A nanobody against a charged helical surface

A helical surface that mixes charged and nonpolar side chains poses a problem of compensation. Covering its hydrocarbon is favorable, but every charge or backbone carbonyl taken out of water needs a new partner. The target here, a putative bacterial pterin-4-alpha-carbinolamine dehydratase, presents such a surface to a nanobody. All structures and outcomes below come from computation, and none is a laboratory measurement.

Target sequence: MATFTETQINEHLAGLEGWTTDGVAIEKRFEFDDFKAAFDFMATAAPKIDALDHHPEWTNVYNRVDVRLSSHDVGGVTERDLELAGILDRIATAQ

Starting nanobody: EVQLVESGGGLVQAGGSLRLSCAASGSTLGDFSNRWYRQAPGKQRELVASIYLLGSTNYVDSVKGRFTISRDNAENTLYLQMNSLKPEDTAVYYCWDIGLDLGLPDYWGQGTQVTVSS

Folding the sequences together gives this model.
Amino acid sequence: MATFTETQINEHLAGLEGWTTDGVAIEKRFEFDDFKAAFDFMATAAPKIDALDHHPEWTNVYNRVDVRLSSHDVGGVTERDLELAGILDRIATAQ
Amino acid sequence: EVQLVESGGGLVQAGGSLRLSCAASGSTLGDFSNRWYRQAPGKQRELVASIYLLGSTNYVDSVKGRFTISRDNAENTLYLQMNSLKPEDTAVYYCWDIGLDLGLPDYWGQGTQVTVSS
């Protein structure tokens, strides 16, 4: 699986909302109405994440979930990270 | 309702070829990654090939150079071209899709049997 350069990452992120990159990962802060909504987002995502076999680094504080996606085995951003970003966006929108 | 239906399996001599098809309904293939898995008798199901939304592919080492995963958006169909088949490729082959339904983790077809005789 090939990693993207920072330029390629930014090109792909142009089609997504709220994702940024530092060249080695992509990140987004999701904000919800309250803790229950933030937790429900994570709980809804978990079965999909397991089925994909691609796991985020993420942190929940009250109504926020900060997500960081990278492909540690190759040390950068791959299509797997972009796929999971799209799935998380879909789940957040459905909440 | 998402349904995945595999076809194209059968009995083939070693060195032969088969093309598996997976017709999808209730889901649009290619919105996310799609995969082929296989399961030989008495063994755990293993990933064979993946194709991602931007078209890059990945294969288990044992099939690299012999198998090709592809997708036809117009037909909503996933394919696995299997060349230079070996007896150890004998298995039930399953189509997989992550699916858009948030109530289920993923979707599987019923499987199609591939038997490679020596």
């Amino acid at each position: 699986m090939a990693t993207f350069t920072e330029t390629q990452i930014n090109e792909h992120l142009a089609g997504l909302e709220g994702w940024t990159t530092d060249g080695v990962a992509i990140e987004k802060r999701f904000e919800f109405d309250d803790f229950k909504a933030a937790f429900d987002f994570m709980a809804t995502a978990a079965p999909k994440i397991d089925a994909l076999d691609h796991h985020p680094e993420w942190t929940n504080v009250y109504n926020r979930v900060d997500v960081r996606l990278s492909s540690h085995d190759v040390g950068g951003v791959t299509e797997r990270d972009l796929e999971l970003a799209g799935i998380l966006d879909r789940i957040a929108t459905a909440q | 309702e998402v349904q995945l239906v595999e076809s194209g399996g059968g009995l083939v001599q070693a060195g032969g070829s088969l093309r598996l098809s997976c017709a999808a309904s209730g889901s649009t293939l290619g919105d996310f990654s799609n995969r082929w898995y296989r399961q030989a008798p008495g063994k755990q199901r293993e990933l064979v090939a993946s194709i991602y939304l931007l078209g890059s592919t990945n294969y288990v080492d044992s099939v690299k150079g012999r198998f090709t995963i592809s997708r036809d958006n117009a037909e909503n169909t996933l394919y696995l071209q299997m060349n230079s088949l070996k007896p150890e490729d004998t298995a039930v082959y399953y189509c997989w899709d992550i699916g858009l339904d948030l109530g289920l983790p993923d979707y599987w077809g019923q499987g199609t049997q591939v038997t490679v005789s020596s």

Residues are numbered sequentially along each chain, without an antibody numbering scheme. In the starting model, the nanobody's CDR1 loop lies against target E83, G86, I87 and R90, with binder R35 reaching target A51 and L52. CDR2 covers the region around target M1, E79 and R80, while CDR3 surrounds target K48 with backbone hydrogen bonds. Every change is made in the nanobody, and each design is compared with the best design so far.

The first design, R35V in CDR1, is predicted to destabilize the complex severely. The binder's arginine lies against target L52 and donates hydrogen bonds to the backbone of A51 and L52. Valine is much shorter and has no side-chain donor, so it probably leaves those carbonyls without a partner. The variant has no reliable modelled placement on the target, and the starting design is retained.

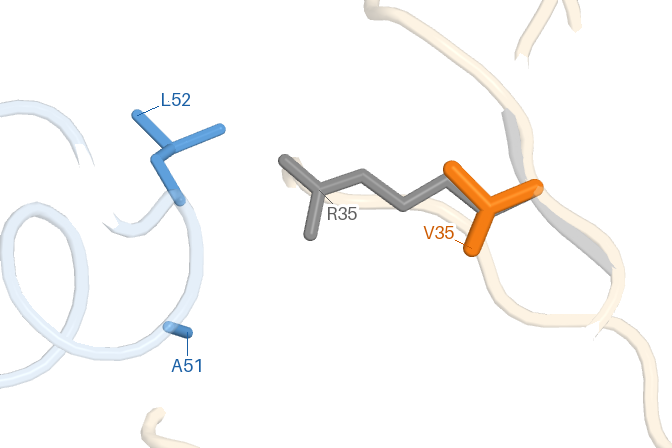
R35V laid onto the earlier design's pose, with the old side chain in gray, the new one in orange, and target A51 and L52 in blue. Here and below, any dashes link polar atoms that lie close in one sampled model; only those that persist from model to model count as bonds in the text.

Y52H, in CDR2, is predicted to destabilize the complex. Histidine rests against target M1, E79 and R80 just as tyrosine does, and binder L53 gains contact with target L82. The contacts alone do not explain the loss, although a smaller, more polar ring may cover this patch less well. Tyrosine stays.

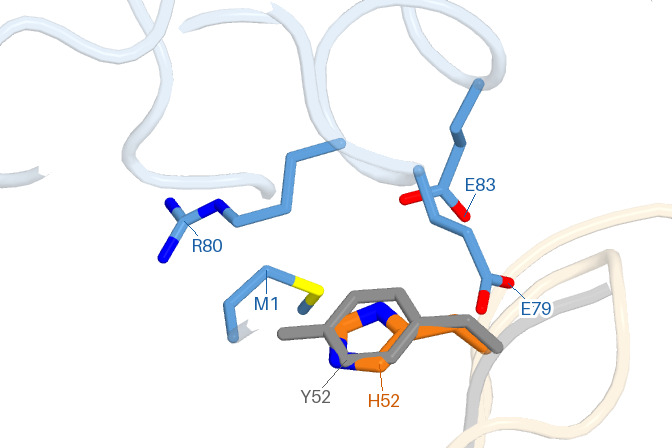
Y52H with target M1, E79, R80 and E83.

With L104V, in CDR3, the prediction is a more stable complex. Both residues meet the target only through a backbone hydrogen bond to K48. Farther away, binder Y52 gains contact with target E83, and binder S56 settles against E79. The effect seems indirect: valine branches close to the backbone and may help shape the loop. This becomes the best design so far.

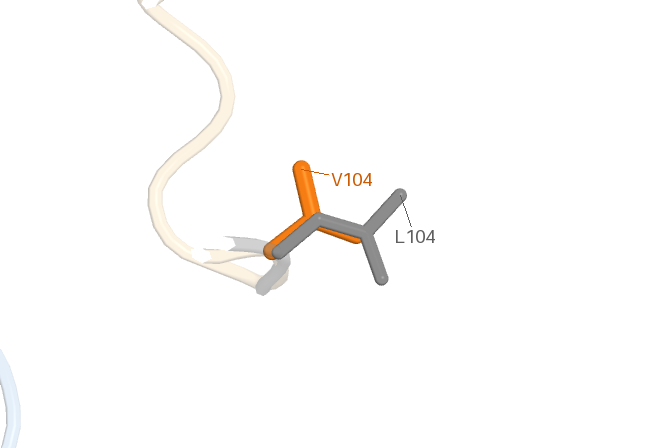
L104V, with no target residue close enough to be drawn.

D106Y, also in CDR3, is predicted to destabilize the complex. Tyrosine touches target A51, as aspartate does, and finds no further partner. Binder D31 gains a salt bridge to target R90 and binder L53 gains contacts, but R35 loses its hold on target L52 and binder Y52 leaves E83. The bulky ring may shift the nanobody at the expense of more useful interactions. The change is dropped.

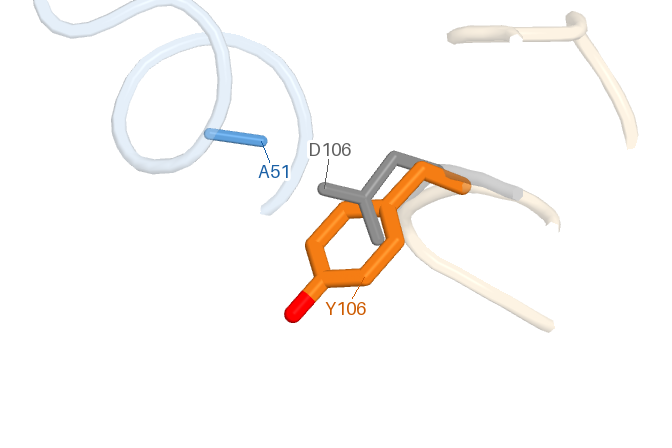
D106Y with target A51.

The next design combines R35E and Y52E, and its predicted stability falls sharply. No dependable pose emerges. Glutamate at 35 cannot donate the hydrogen bonds that arginine offers the target backbone, while glutamate at 52 would replace an aromatic ring with negative charge beside target E79 and E83. Either could be costly, and both are discarded.

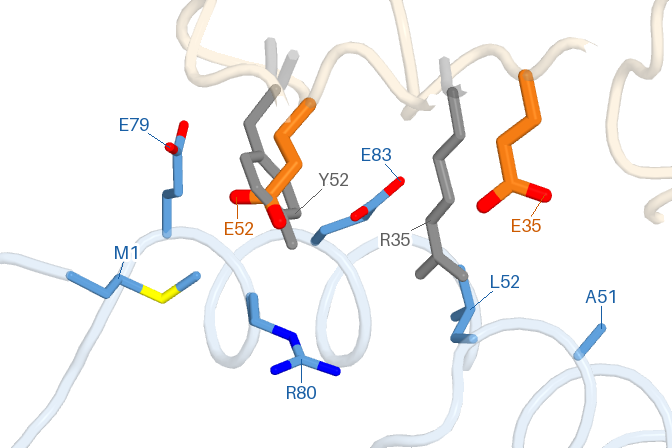
R35E and Y52E with target M1, A51, L52, E79, R80 and E83.

P105N, in CDR3, is predicted to destabilize the complex strongly. Asparagine keeps proline's contact with target P47 and adds a backbone hydrogen bond to K48, yet binder Y52 and S56 lose the contacts that arrived with L104V. Proline restricts its own backbone, and that restraint may be worth more than the added bond. Proline is kept.

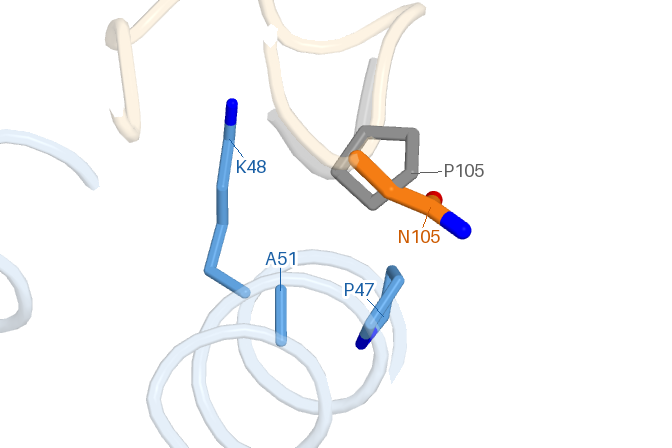
P105N with target P47, K48 and A51.

I98L leaves the predicted stability essentially unchanged. Either isomer in this CDR3 position lies among target K48, L52 and I87 and forms a backbone hydrogen bond to K48, although binder Y52 loses contact with E83 in the variant. This largely nonpolar spot appears to accept both shapes. With nothing gained, isoleucine remains.

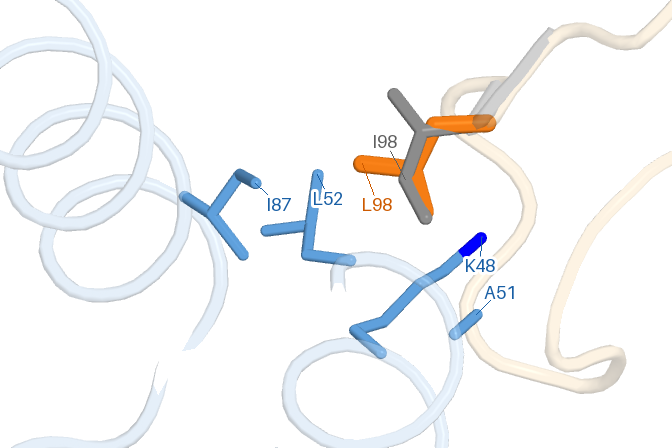
I98L with target K48, A51, L52 and I87.

A large predicted destabilization follows P105M. Like asparagine, methionine touches target P47 and adds the backbone bond to K48. Binder L53 gains contact with E83, but CDR2 otherwise loosens, with Y52, L54 and S56 giving up contacts to target E83, H12 and E79, respectively. Since polar and nonpolar replacements fare alike, the missing proline ring is the likelier cause. The L104V design is still the best so far.

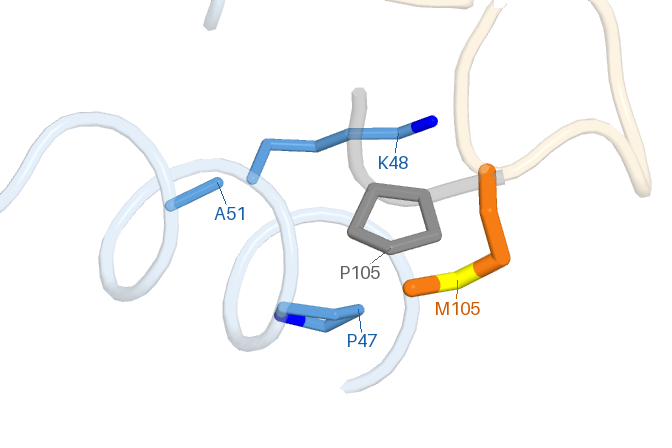
P105M with target P47, K48 and A51.

Together, F32Y and I98L are predicted neither to stabilize nor to destabilize the complex appreciably. Leucine again reproduces the contacts of isoleucine. In CDR1, tyrosine keeps phenylalanine's contacts with target E83 and I87 but loses those with G86 and R90. As I98L alone is also neutral, the added hydroxyl appears to be tolerated. The pair is not carried forward.

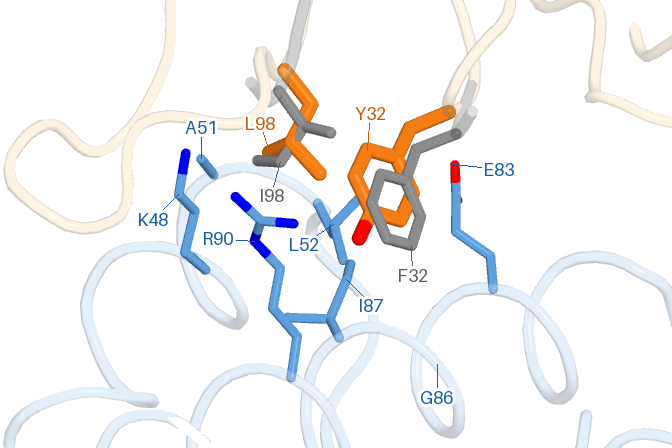
F32Y and I98L with target K48, L52, E83, G86, I87 and R90.

The design with Y52A and G99E is predicted to be far less stable. Alanine only grazes target E79, where tyrosine spans M1, E79, R80 and E83. Glutamate at 99 in CDR3 forms a salt bridge to target R90 but forfeits glycine's backbone bond to K48. Despite some new contacts elsewhere, binder R35 also releases target L52, and S56 loses its backbone bond to E79. The cost cannot be divided between the changes, and neither is kept.

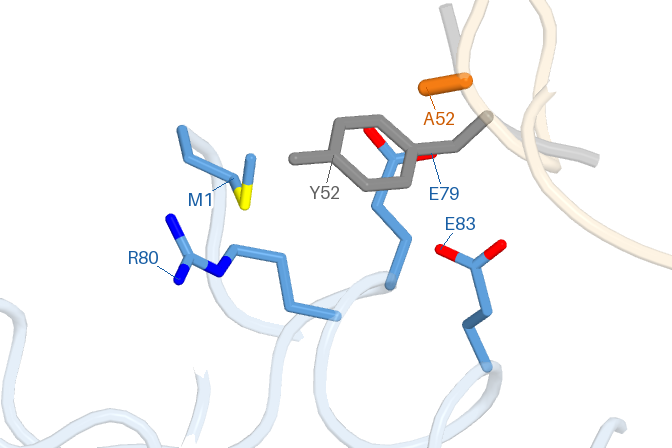
Y52A with target M1, E79, R80 and E83.

Pairing Y52M with P105I is predicted to destabilize the complex greatly. Methionine reaches the same target residues as tyrosine, and isoleucine still meets P47. Binder D31 gains its salt bridge to R90, while R35, S56 and W96 lose close contact with target L52, E79 and A51, respectively. The result fits the other proline replacements, though methionine may share the responsibility. Both changes are set aside.

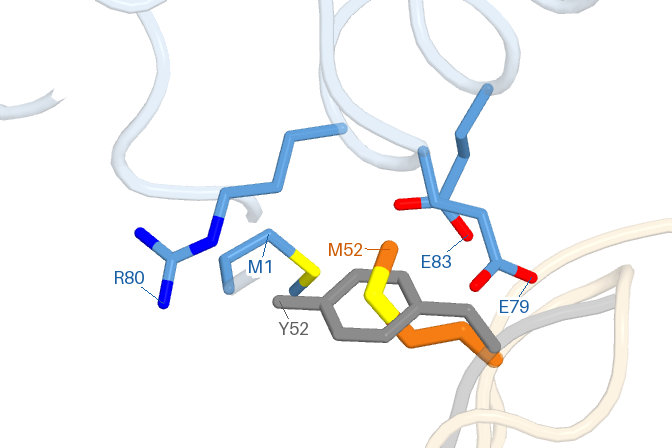
Y52M with target M1, E79, R80 and E83.

For G99Q, the predicted loss of stability is large. Glycine's backbone bond to target K48 gives way to a faint contact. Binder L53 gains neighbors, but R35, Y52 and L54 each lose one. Glutamate at 99 loses the same bond, suggesting that the loop needs glycine's small size or conformational freedom to approach the lysine. Glycine stays.

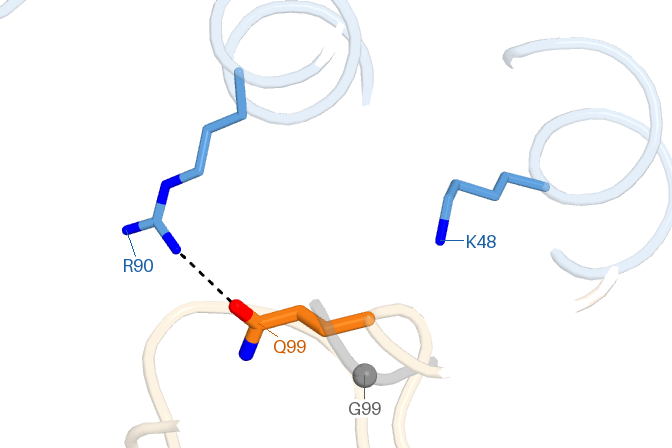
G99Q with target K48 and R90.

Combining F32Y with G103D is predicted to stabilize the complex. Tyrosine again rests on target E83 and I87, away from G86 and R90, while neither glycine nor aspartate at 103 in CDR3 touches the target consistently. The contacts therefore do not explain the gain. Aspartate might influence loop shape or complement the positive charge of target K48 and R90 from a distance, but it is never tested alone. Both changes join L104V in the best design so far.

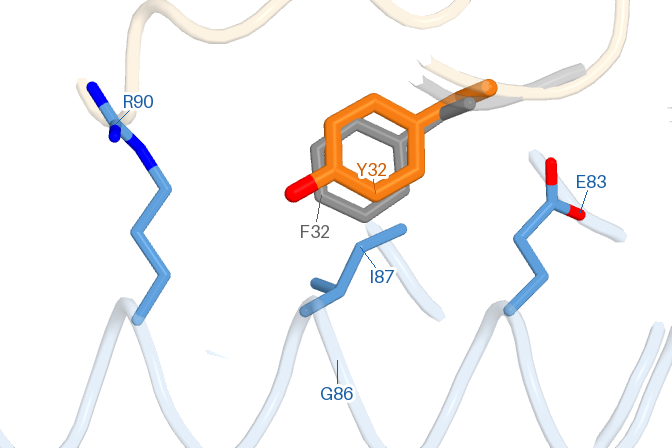
F32Y with target E83, G86, I87 and R90.

S56R, in CDR2, yields a complex predicted to be less stable. Arginine keeps the backbone bond to target E79 and replaces serine's side-chain hydrogen bond with a salt bridge. It also reaches target F4 and the backbone of A2, while binder R35 loses its bond to A51. The contacts give no clear reason for the decline, but immobilizing and dehydrating a long charged side chain may cost more than it returns. Serine is retained.

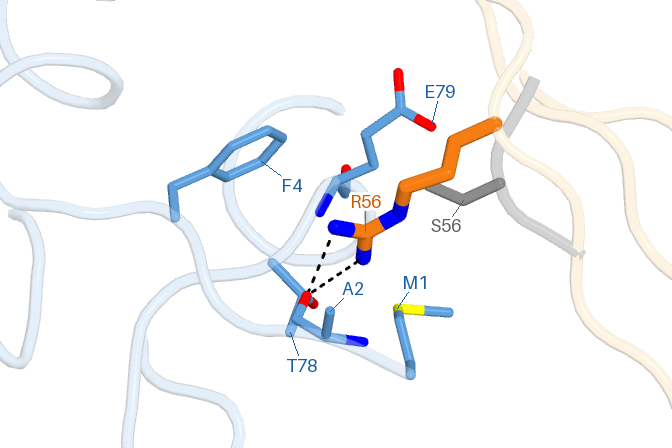
S56R with target M1, A2, F4, T78 and E79.

V104N is predicted to destabilize the complex. The backbone bond to target K48 persists, as it does with leucine and valine. That valine outperforms both a larger nonpolar residue and a polar one of similar size suggests a role within the binder's loop. Valine remains.

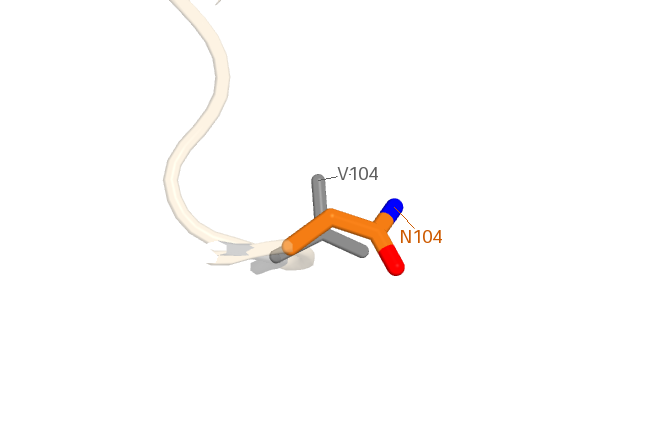
V104N, with no target residue close enough to be drawn.

The design carrying N58E, in CDR2, is predicted to stabilize the complex. Asparagine has no lasting contact with the target, whereas glutamate lies against M1 and forms a salt bridge to R80. Its extra length and negative charge probably let it recruit a partner at the edge of the site. The change is kept.

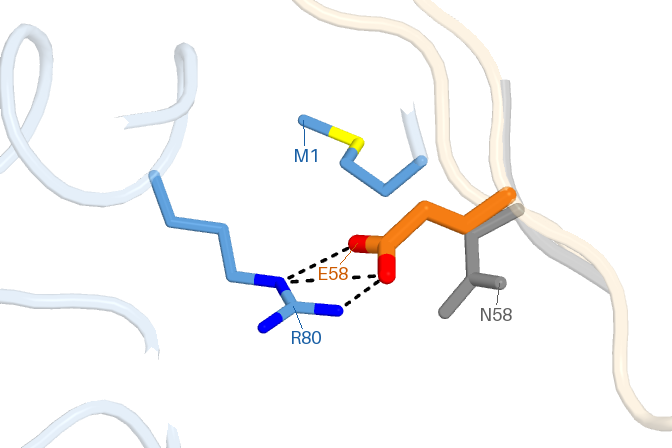
N58E with target M1 and R80.

The best design overall carries F32Y, N58E, G103D and L104V. It has a confidently modelled interface and is predicted to form a much more stable complex than the starting nanobody.

Final sequence: EVQLVESGGGLVQAGGSLRLSCAASGSTLGDYSNRWYRQAPGKQRELVASIYLLGSTEYVDSVKGRFTISRDNAENTLYLQMNSLKPEDTAVYYCWDIGLDLDVPDYWGQGTQVTVSS

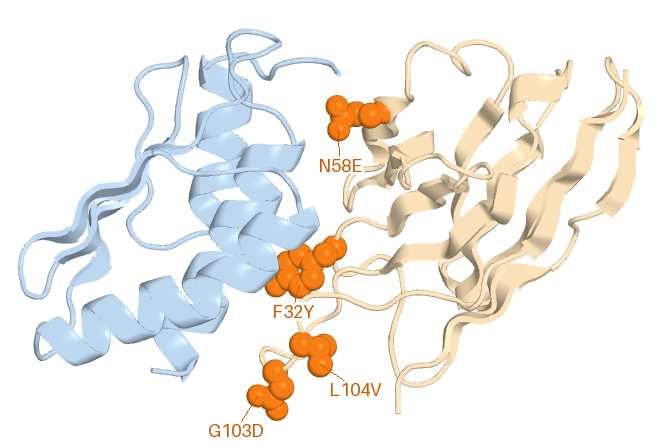
The whole final complex, with the target in pale blue, the binder in pale orange, and the side chains that differ from the start as orange spheres.

Against this target, the predictions favor a binder with arginine at 35 to meet the target backbone at L52, and tyrosine at 52 to cover target M1, E79, R80 and E83. Around these, they favor serine at 56 beside target E79 and glutamate at 58 opposite target R80. Either aromatic residue tested at 32 and either aliphatic isomer at 98 is acceptable. In CDR3, they favor a backbone that can surround target K48, with glycine at 99, valine at 104 and proline at 105, and they support aspartate at 103 in combination with Y32.

The changes to avoid are those that remove R35, shrink Y52, replace G99 or P105, or put a bulky side chain at 56 or 106. An added salt bridge or hydrogen bond does not by itself bring a predicted gain here, and it is most promising where the established contacts can remain in place.